On one edge strand of this target, a phenylalanine turns its flat, greasy ring outward, where a binder can cover it. The target is a VOC family protein from Streptosporangiaceae, and the binder is a 68-residue minibinder that lays two of its helices across the site. Everything here, structures and outcomes alike, is computed; nothing has been measured.

Target sequence: MTLGITHLVHANVVCADFDRSFDFYTRVLGARLIGRVFEFDAAADFQAILDVTGSVRCKAALLTWSDDDAATYLDLLCFADERGEPVPRTAKQPGLARLGLRVRDMTATLARIREHDVPVVAGPVTLTPMPGRHRHVLTIRDPDGTMLNLMEFPELGSGRG

Starting binder: MTKFEELDEKVERLVGEMTEELANELLEEHADIYDEHPEQKDSDAFMLFHRILELKREAKEARIARGE

The phenylalanine is the target's F38. In the starting design it is covered by the binder's H30 and Y34 from helix 2 and by F46 and F49 from helix 3. Next to it, the target's R36 pairs with the binder's D35. Further along helix 3, the binder's L53, E54, K56, R57 and K60 reach the target's loops around H7 and D68 to A70. Each candidate below edits the best design so far, called the parent.

Start with Y34F+D44V. In the parent, the binder's Y34 packs against the target's F38 and hydrogen-bonds to the backbone of E39, while the binder's D44 sits near the target's D45, a like charge. Does the Y34F+D44V candidate retain less affinity for the target than the parent?

Result: Yes, it is predicted to retain less, so the parent stays. The model finds no pose it can trust, so new contacts can't be read. Phenylalanine lacks the hydroxyl that tyrosine uses for hydrogen bonding, which may matter, but the two edits came together and neither can be blamed alone.

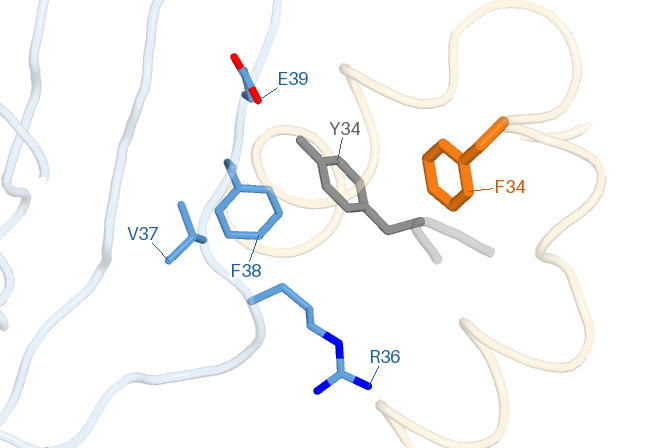
Close-up of Y34F laid onto the earlier design's pose, near the target's R36, V37, F38 and E39, with the old side chain gray, the new one orange and the target's residues blue. The close-ups each come from a single predicted structure, whose polar contacts are dashed; the text follows the consensus of the predictions, so the two can differ.

Now R57M. The binder's R57 hydrogen-bonds to the target's H7 and packs against H7 and A70. Methionine is also long, but uncharged. Quick sanity check on R57M: gain, loss, or wash?

Result: Loss, as predicted, and the parent is kept. Again no reliable placement emerges. A likely reason is that methionine's side chain cannot replace arginine's hydrogen bond to H7.

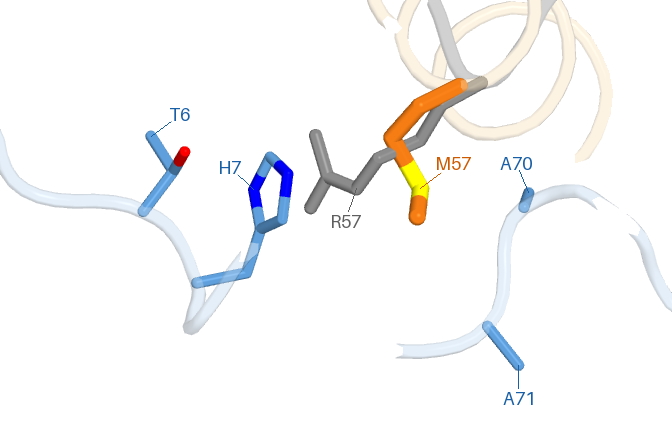
Close-up of R57M with the target's T6, H7, A70 and A71.

The same position gets a different edit, R57E, which swaps the positive charge for a negative one. The contacts at stake are the same: the hydrogen bond to the target's H7, and the packing on H7 and A70. Does the R57E candidate bind the target more tightly than the parent does?

Result: No, less tightly, according to the prediction, and the parent stands. The model can't settle on a binding pose here either. The reversed charge probably suits this spot poorly, since the target's acidic D68 and D69 lie close by in the same loop.

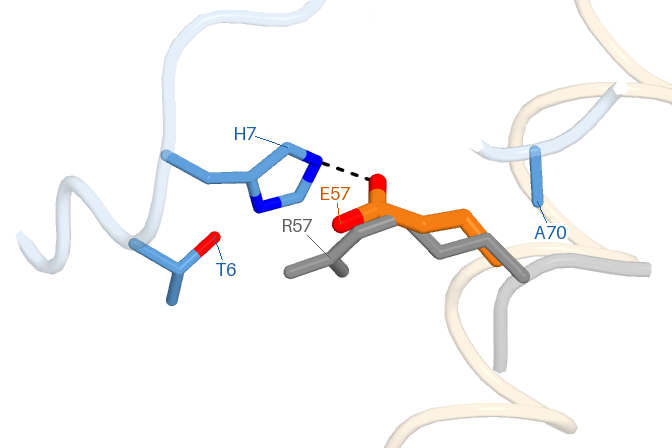
Close-up of R57E with the target's T6, H7 and A70.

One turn back along helix 3, E54D shortens an acidic side chain by one carbon and keeps its charge. The binder's E54 hydrogen-bonds to the target's H7. Is binding to the target enhanced by the E54D candidate?

Result: No, the predicted binding is essentially unaltered, and the parent carries on. The bond to H7 disappears, leaving D54 with only a slight touch on the target's V9. The shorter side chain may simply fall short of H7, and that bond seems to count for little.

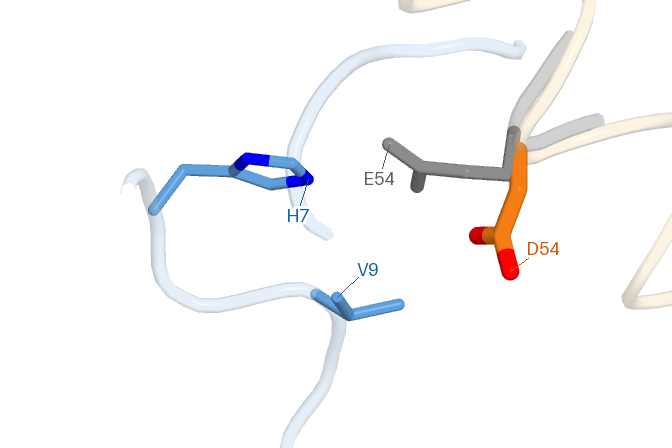
Close-up of E54D with the target's H7 and V9.

Over on helix 2, A31L puts a larger greasy side chain where a small one was. The binder's A31 packs only on the target's R36. Could you be kind and say whether after A31L the binder attaches to the target better than before?

Result: Yes, it is predicted to attach better, and A31L joins the parent. L31 now packs on both G35 and R36 of the target, although the binder's F49 lets go of G35. Leucine's extra nonpolar surface probably accounts for the gain.

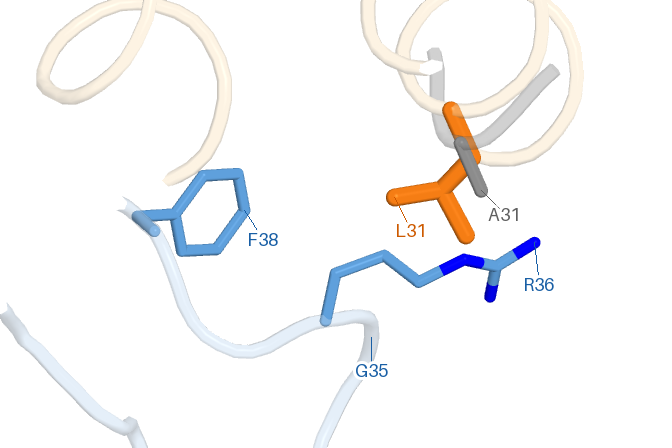
Close-up of A31L with the target's G35, R36 and F38.

With L31 in place, R57E comes round again. In this parent, the binder's R57 also hydrogen-bonds to the backbone of the target's A70, besides its bond to H7 and its packing on H7 and A70. Would R57E make the binder better this time?

Result: Probably not; it looks worse in the prediction, and the parent is unchanged. This time there is a pose to read. E57 still packs on H7 and A70, but both hydrogen bonds are gone and its negative charge sits near the target's D68. Repulsion between like charges is the likely cost.

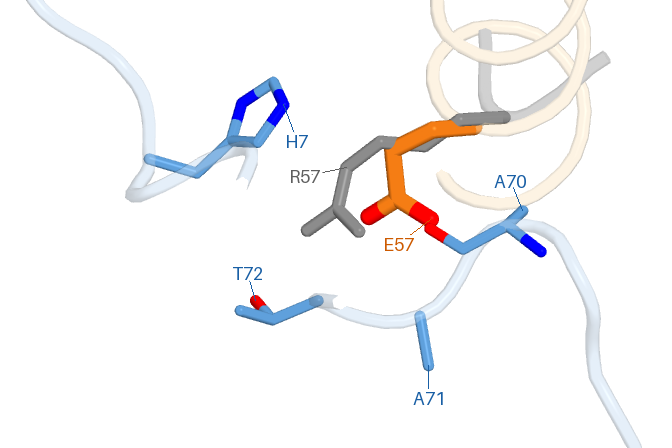
Close-up of R57E in the A31L parent, with the target's H7, A70, A71 and T72.

Next, F49Y adds a hydroxyl to an aromatic ring. The binder's F49 packs on the target's I34, F38 and L62. Does the F49Y candidate retain less affinity for the target than the parent?

Result: No, it is predicted to retain the same, and the parent stays. Y49 keeps F38 and L62 but drops I34. Elsewhere, the binder's S43 gains a backbone-to-backbone hydrogen bond with the target's D41, while R57 loses its bond to the backbone of A70. The ring is kept, and the new hydroxyl finds no partner on the target, which may be why little changes.

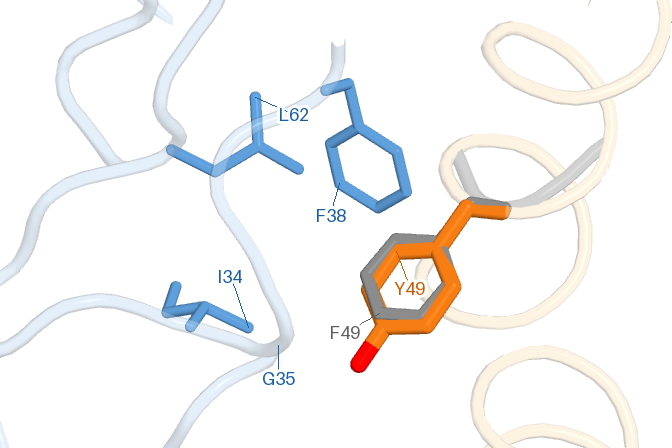
Close-up of F49Y with the target's I34, G35, F38 and L62.

H30Y trades one ring for a larger one. The binder's H30 packs on the target's F38 and on nothing else. Quick sanity check on H30Y: gain, loss, or wash?

Result: Wash, in the prediction, so the parent holds. Y30 packs on F38 just as the histidine does. One aromatic ring appears to serve as well as the other against this phenylalanine.

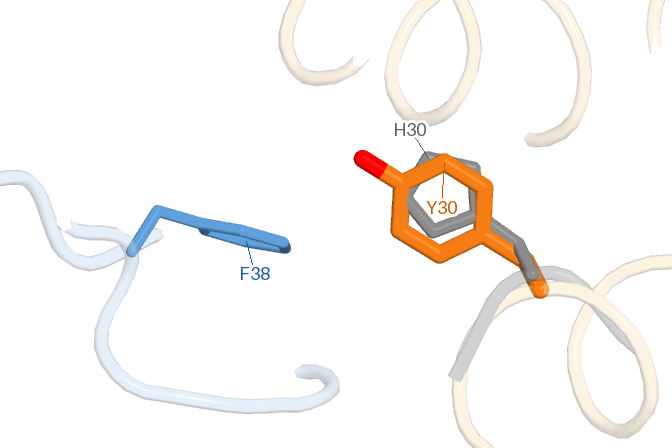
Close-up of H30Y with the target's F38.

L53A trims a side chain on helix 3 almost to nothing. The binder's L53 packs on the target's I34 and Y73. Does the L53A candidate bind the target more tightly than the parent does?

Result: No, less tightly, the model predicts, and the parent is retained. No dependable pose comes back, so there are no contacts to compare. Alanine is probably too small to fill the space leucine occupies between those two residues.

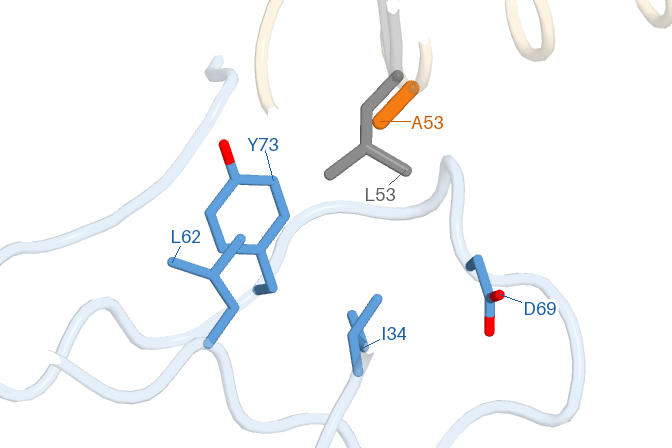
Close-up of L53A with the target's I34, L62, D69 and Y73.

Now a pair, H30V+F49Y. The binder's H30 packs on the target's F38, and F49 packs on I34, F38 and L62. Valine is nonpolar but smaller and has no ring. Is binding to the target enhanced by the H30V+F49Y candidate?

Result: No, it is essentially unaltered as predicted, and the parent remains. V30 holds no steady contact, while Y49 keeps its three partners and adds G35. Around them, the binder's K41 gains a backbone-to-backbone hydrogen bond with the target's D41 and A45 packs on F38, but S43 loses its bond to the backbone of A43 and its packing on the target's F46, and L53 leaves I34. Gains and losses may cancel, though the pair can't be separated.

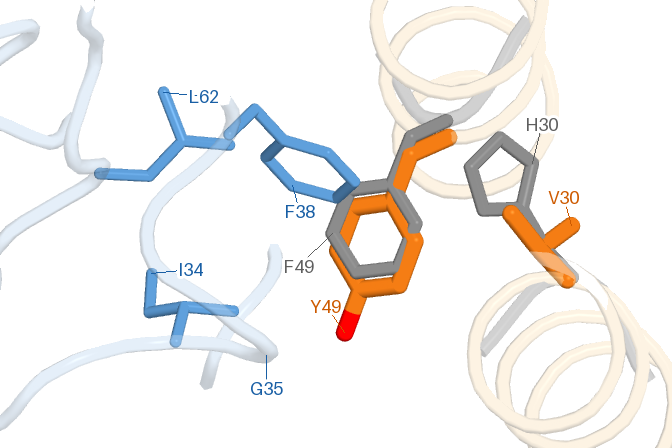
Close-up of F49Y and H30V with the target's I34, G35, F38 and L62.

Y34E replaces a ring with a negative charge. The binder's Y34 packs on the target's F38 and hydrogen-bonds to the backbone of E39. Could you be kind and say whether after Y34E the binder attaches to the target better than before?

Result: Yes, it is predicted to attach better, and E34 enters the parent. The contacts don't explain why. E34 still packs on F38 and the binder's K41 now joins it there, but the bond to E39 is lost and F49 lets go of both I34 and F38.

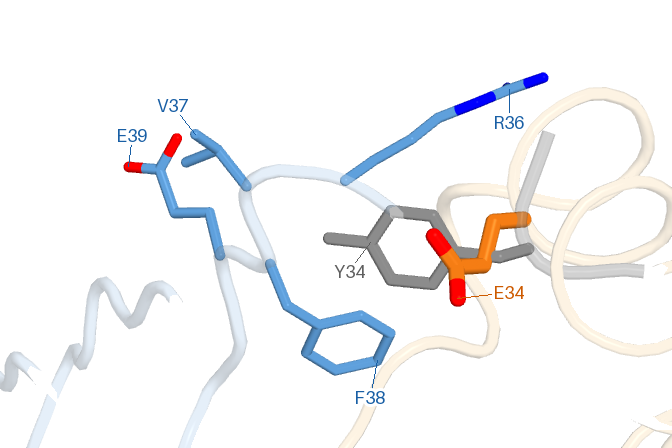
Close-up of Y34E with the target's R36, V37, F38 and E39.

H30W tries the bulkiest ring at a familiar position. The binder's H30 still packs on the target's F38. Would H30W make the binder better?

Result: Probably not; it looks far worse in the prediction, and the parent stays. W30 does pack on F38, the binder's E34 forms a salt bridge with the target's R36, and F49 regains I34 and F38. In exchange, L31 loses G35, and both E34 and K41 lose F38. Tryptophan's size may crowd its neighbors, but this tally alone doesn't account for so large a drop.

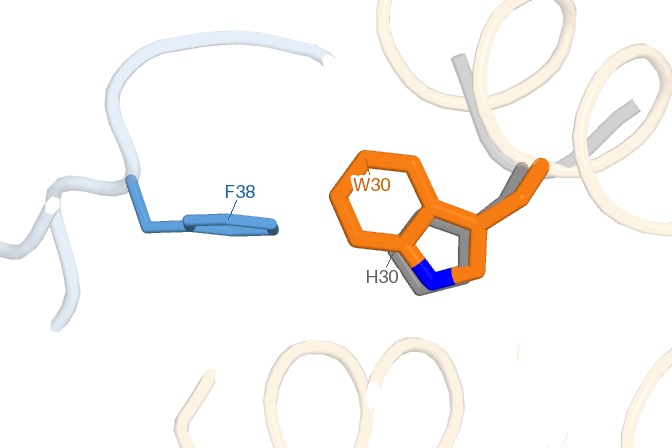
Close-up of H30W with the target's F38.

H50K exchanges a ring for a long, positively charged chain. The binder's H50 packs on the target's L62 and Y73 and hydrogen-bonds to Y73. Does the H50K candidate retain less affinity for the target than the parent?

Result: No, it is predicted to hold more, and K50 is carried forward. K50 keeps L62 and makes a salt bridge with the target's D75. Both the binder's residue 50 and its L53 give up Y73. Pairing opposite charges probably repays that loss.

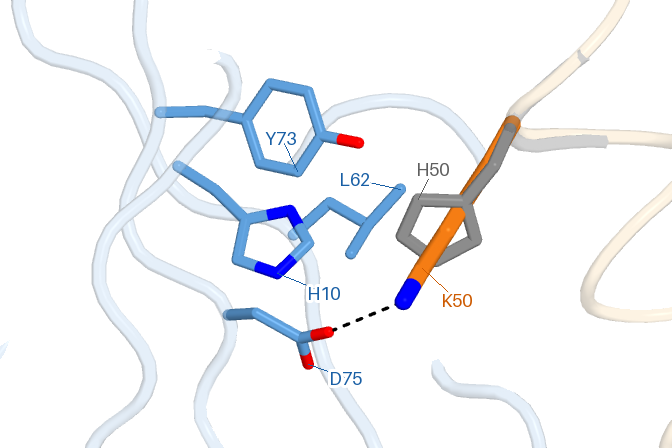
Close-up of H50K with the target's H10, L62, Y73 and D75.

F46M swaps a rigid ring for a flexible nonpolar chain. The binder's F46 packs on the target's F38, F40, A60 and L62. Quick sanity check on F46M: gain, loss, or wash?

Result: Loss, by prediction, and the parent is kept. M46 holds F38 and F40 and picks up the target's own F46, but misses A60 and L62, and the binder's H30 comes away from F38. Without an aromatic ring, the side chain probably covers this greasy patch less well.

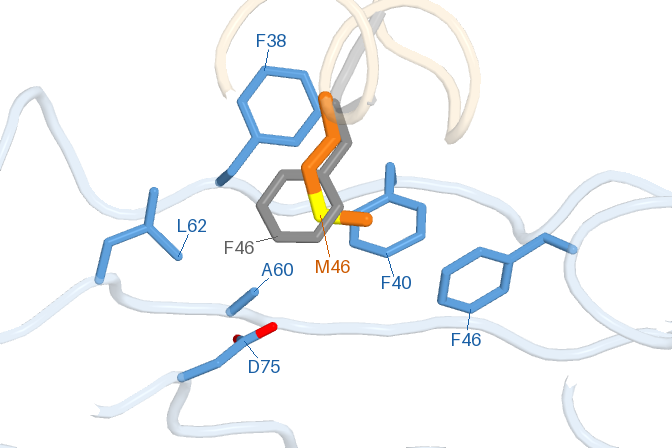
Close-up of F46M with the target's F38, F40, F46, A60, L62 and D75.

Another pair: E34Y+K41F. The first edit restores the tyrosine that Y34E removed; the second puts a ring on the loop before helix 3. In the parent, the binder's E34 and K41 both pack on the target's F38. Does the E34Y+K41F candidate bind the target more tightly than the parent does?

Result: Yes, more tightly, the model predicts, and both edits are carried forward. Y34 packs on R36 and F38 and hydrogen-bonds to the backbone of V37 and E39. F41 packs on F38 and F40, and the binder's L31 and F49 also gain F38. More aromatic surface around F38 is a plausible reason, but the edits came together, so neither gets sole credit.

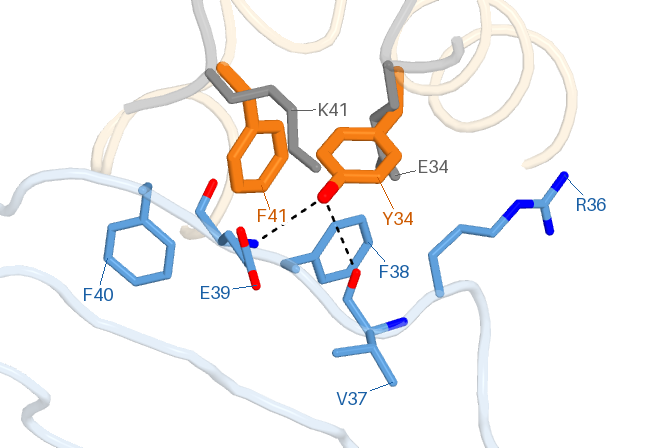
Close-up of E34Y and K41F with the target's R36, V37, F38, E39 and F40.

K56Q removes a positive charge and leaves a polar side chain. The binder's K56 forms a salt bridge with the target's D69. Is binding to the target enhanced by the K56Q candidate?

Result: No, it is essentially unaltered in the prediction, so the parent keeps its lysine. Q56 has lost the salt bridge and only grazes D69. That charge pair seems to contribute little here.

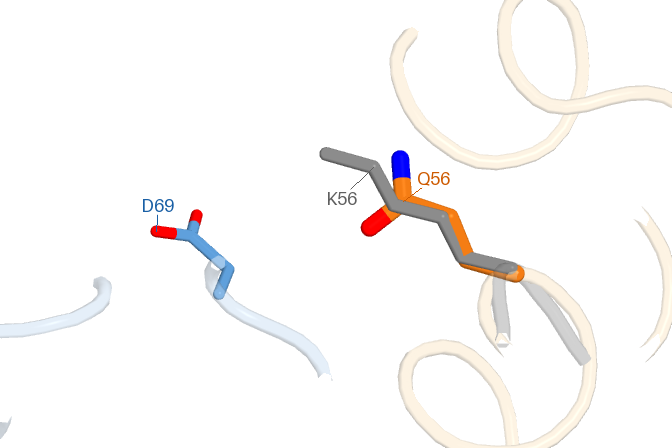
Close-up of K56Q with the target's D69.

The parent at this point is the best design overall, predicted to be far better than the start. It differs from the start by A31L, K41F and H50K; position 34 is back to tyrosine.

Final binder: MTKFEELDEKVERLVGEMTEELANELLEEHLDIYDEHPEQFDSDAFMLFKRILELKREAKEARIARGE

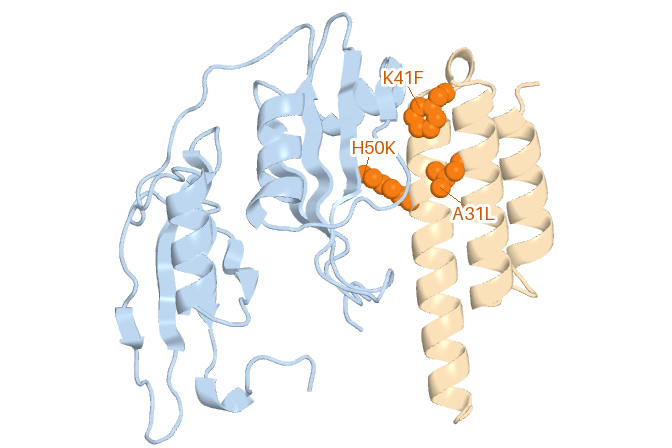
The whole final complex, with the target pale blue, the binder pale orange, and the side chains that differ from the start shown as orange spheres.

What does this target want from a binder? Above all, the predictions favor a nonpolar, largely aromatic cover over the target's F38 and its neighbors. At binder position 46, phenylalanine is favored over methionine. Position 49 accepts phenylalanine or tyrosine, and position 53 wants leucine's bulk rather than alanine. Position 31 gains from leucine beside G35 and R36. Phenylalanine at 41 looks promising, though it was tried only alongside a change at 34.

Position 34 is less settled. Glutamate improves on tyrosine in one parent, yet tyrosine returns with F41 in a better design still, so the best choice may depend on the neighbors. Position 30 tolerates histidine or tyrosine, and valine when paired with F49Y, but tryptophan is best avoided.

Charge matters at the far end of helix 3. Lysine at 50 suits the target's D75, and arginine at 57 suits H7 and A70, where methionine and glutamate both do worse. Avoid placing a negative charge there, near D68. Not every polar contact earns its keep, though: positions 54 and 56 can lose theirs with little predicted change, so they are the freer places to vary.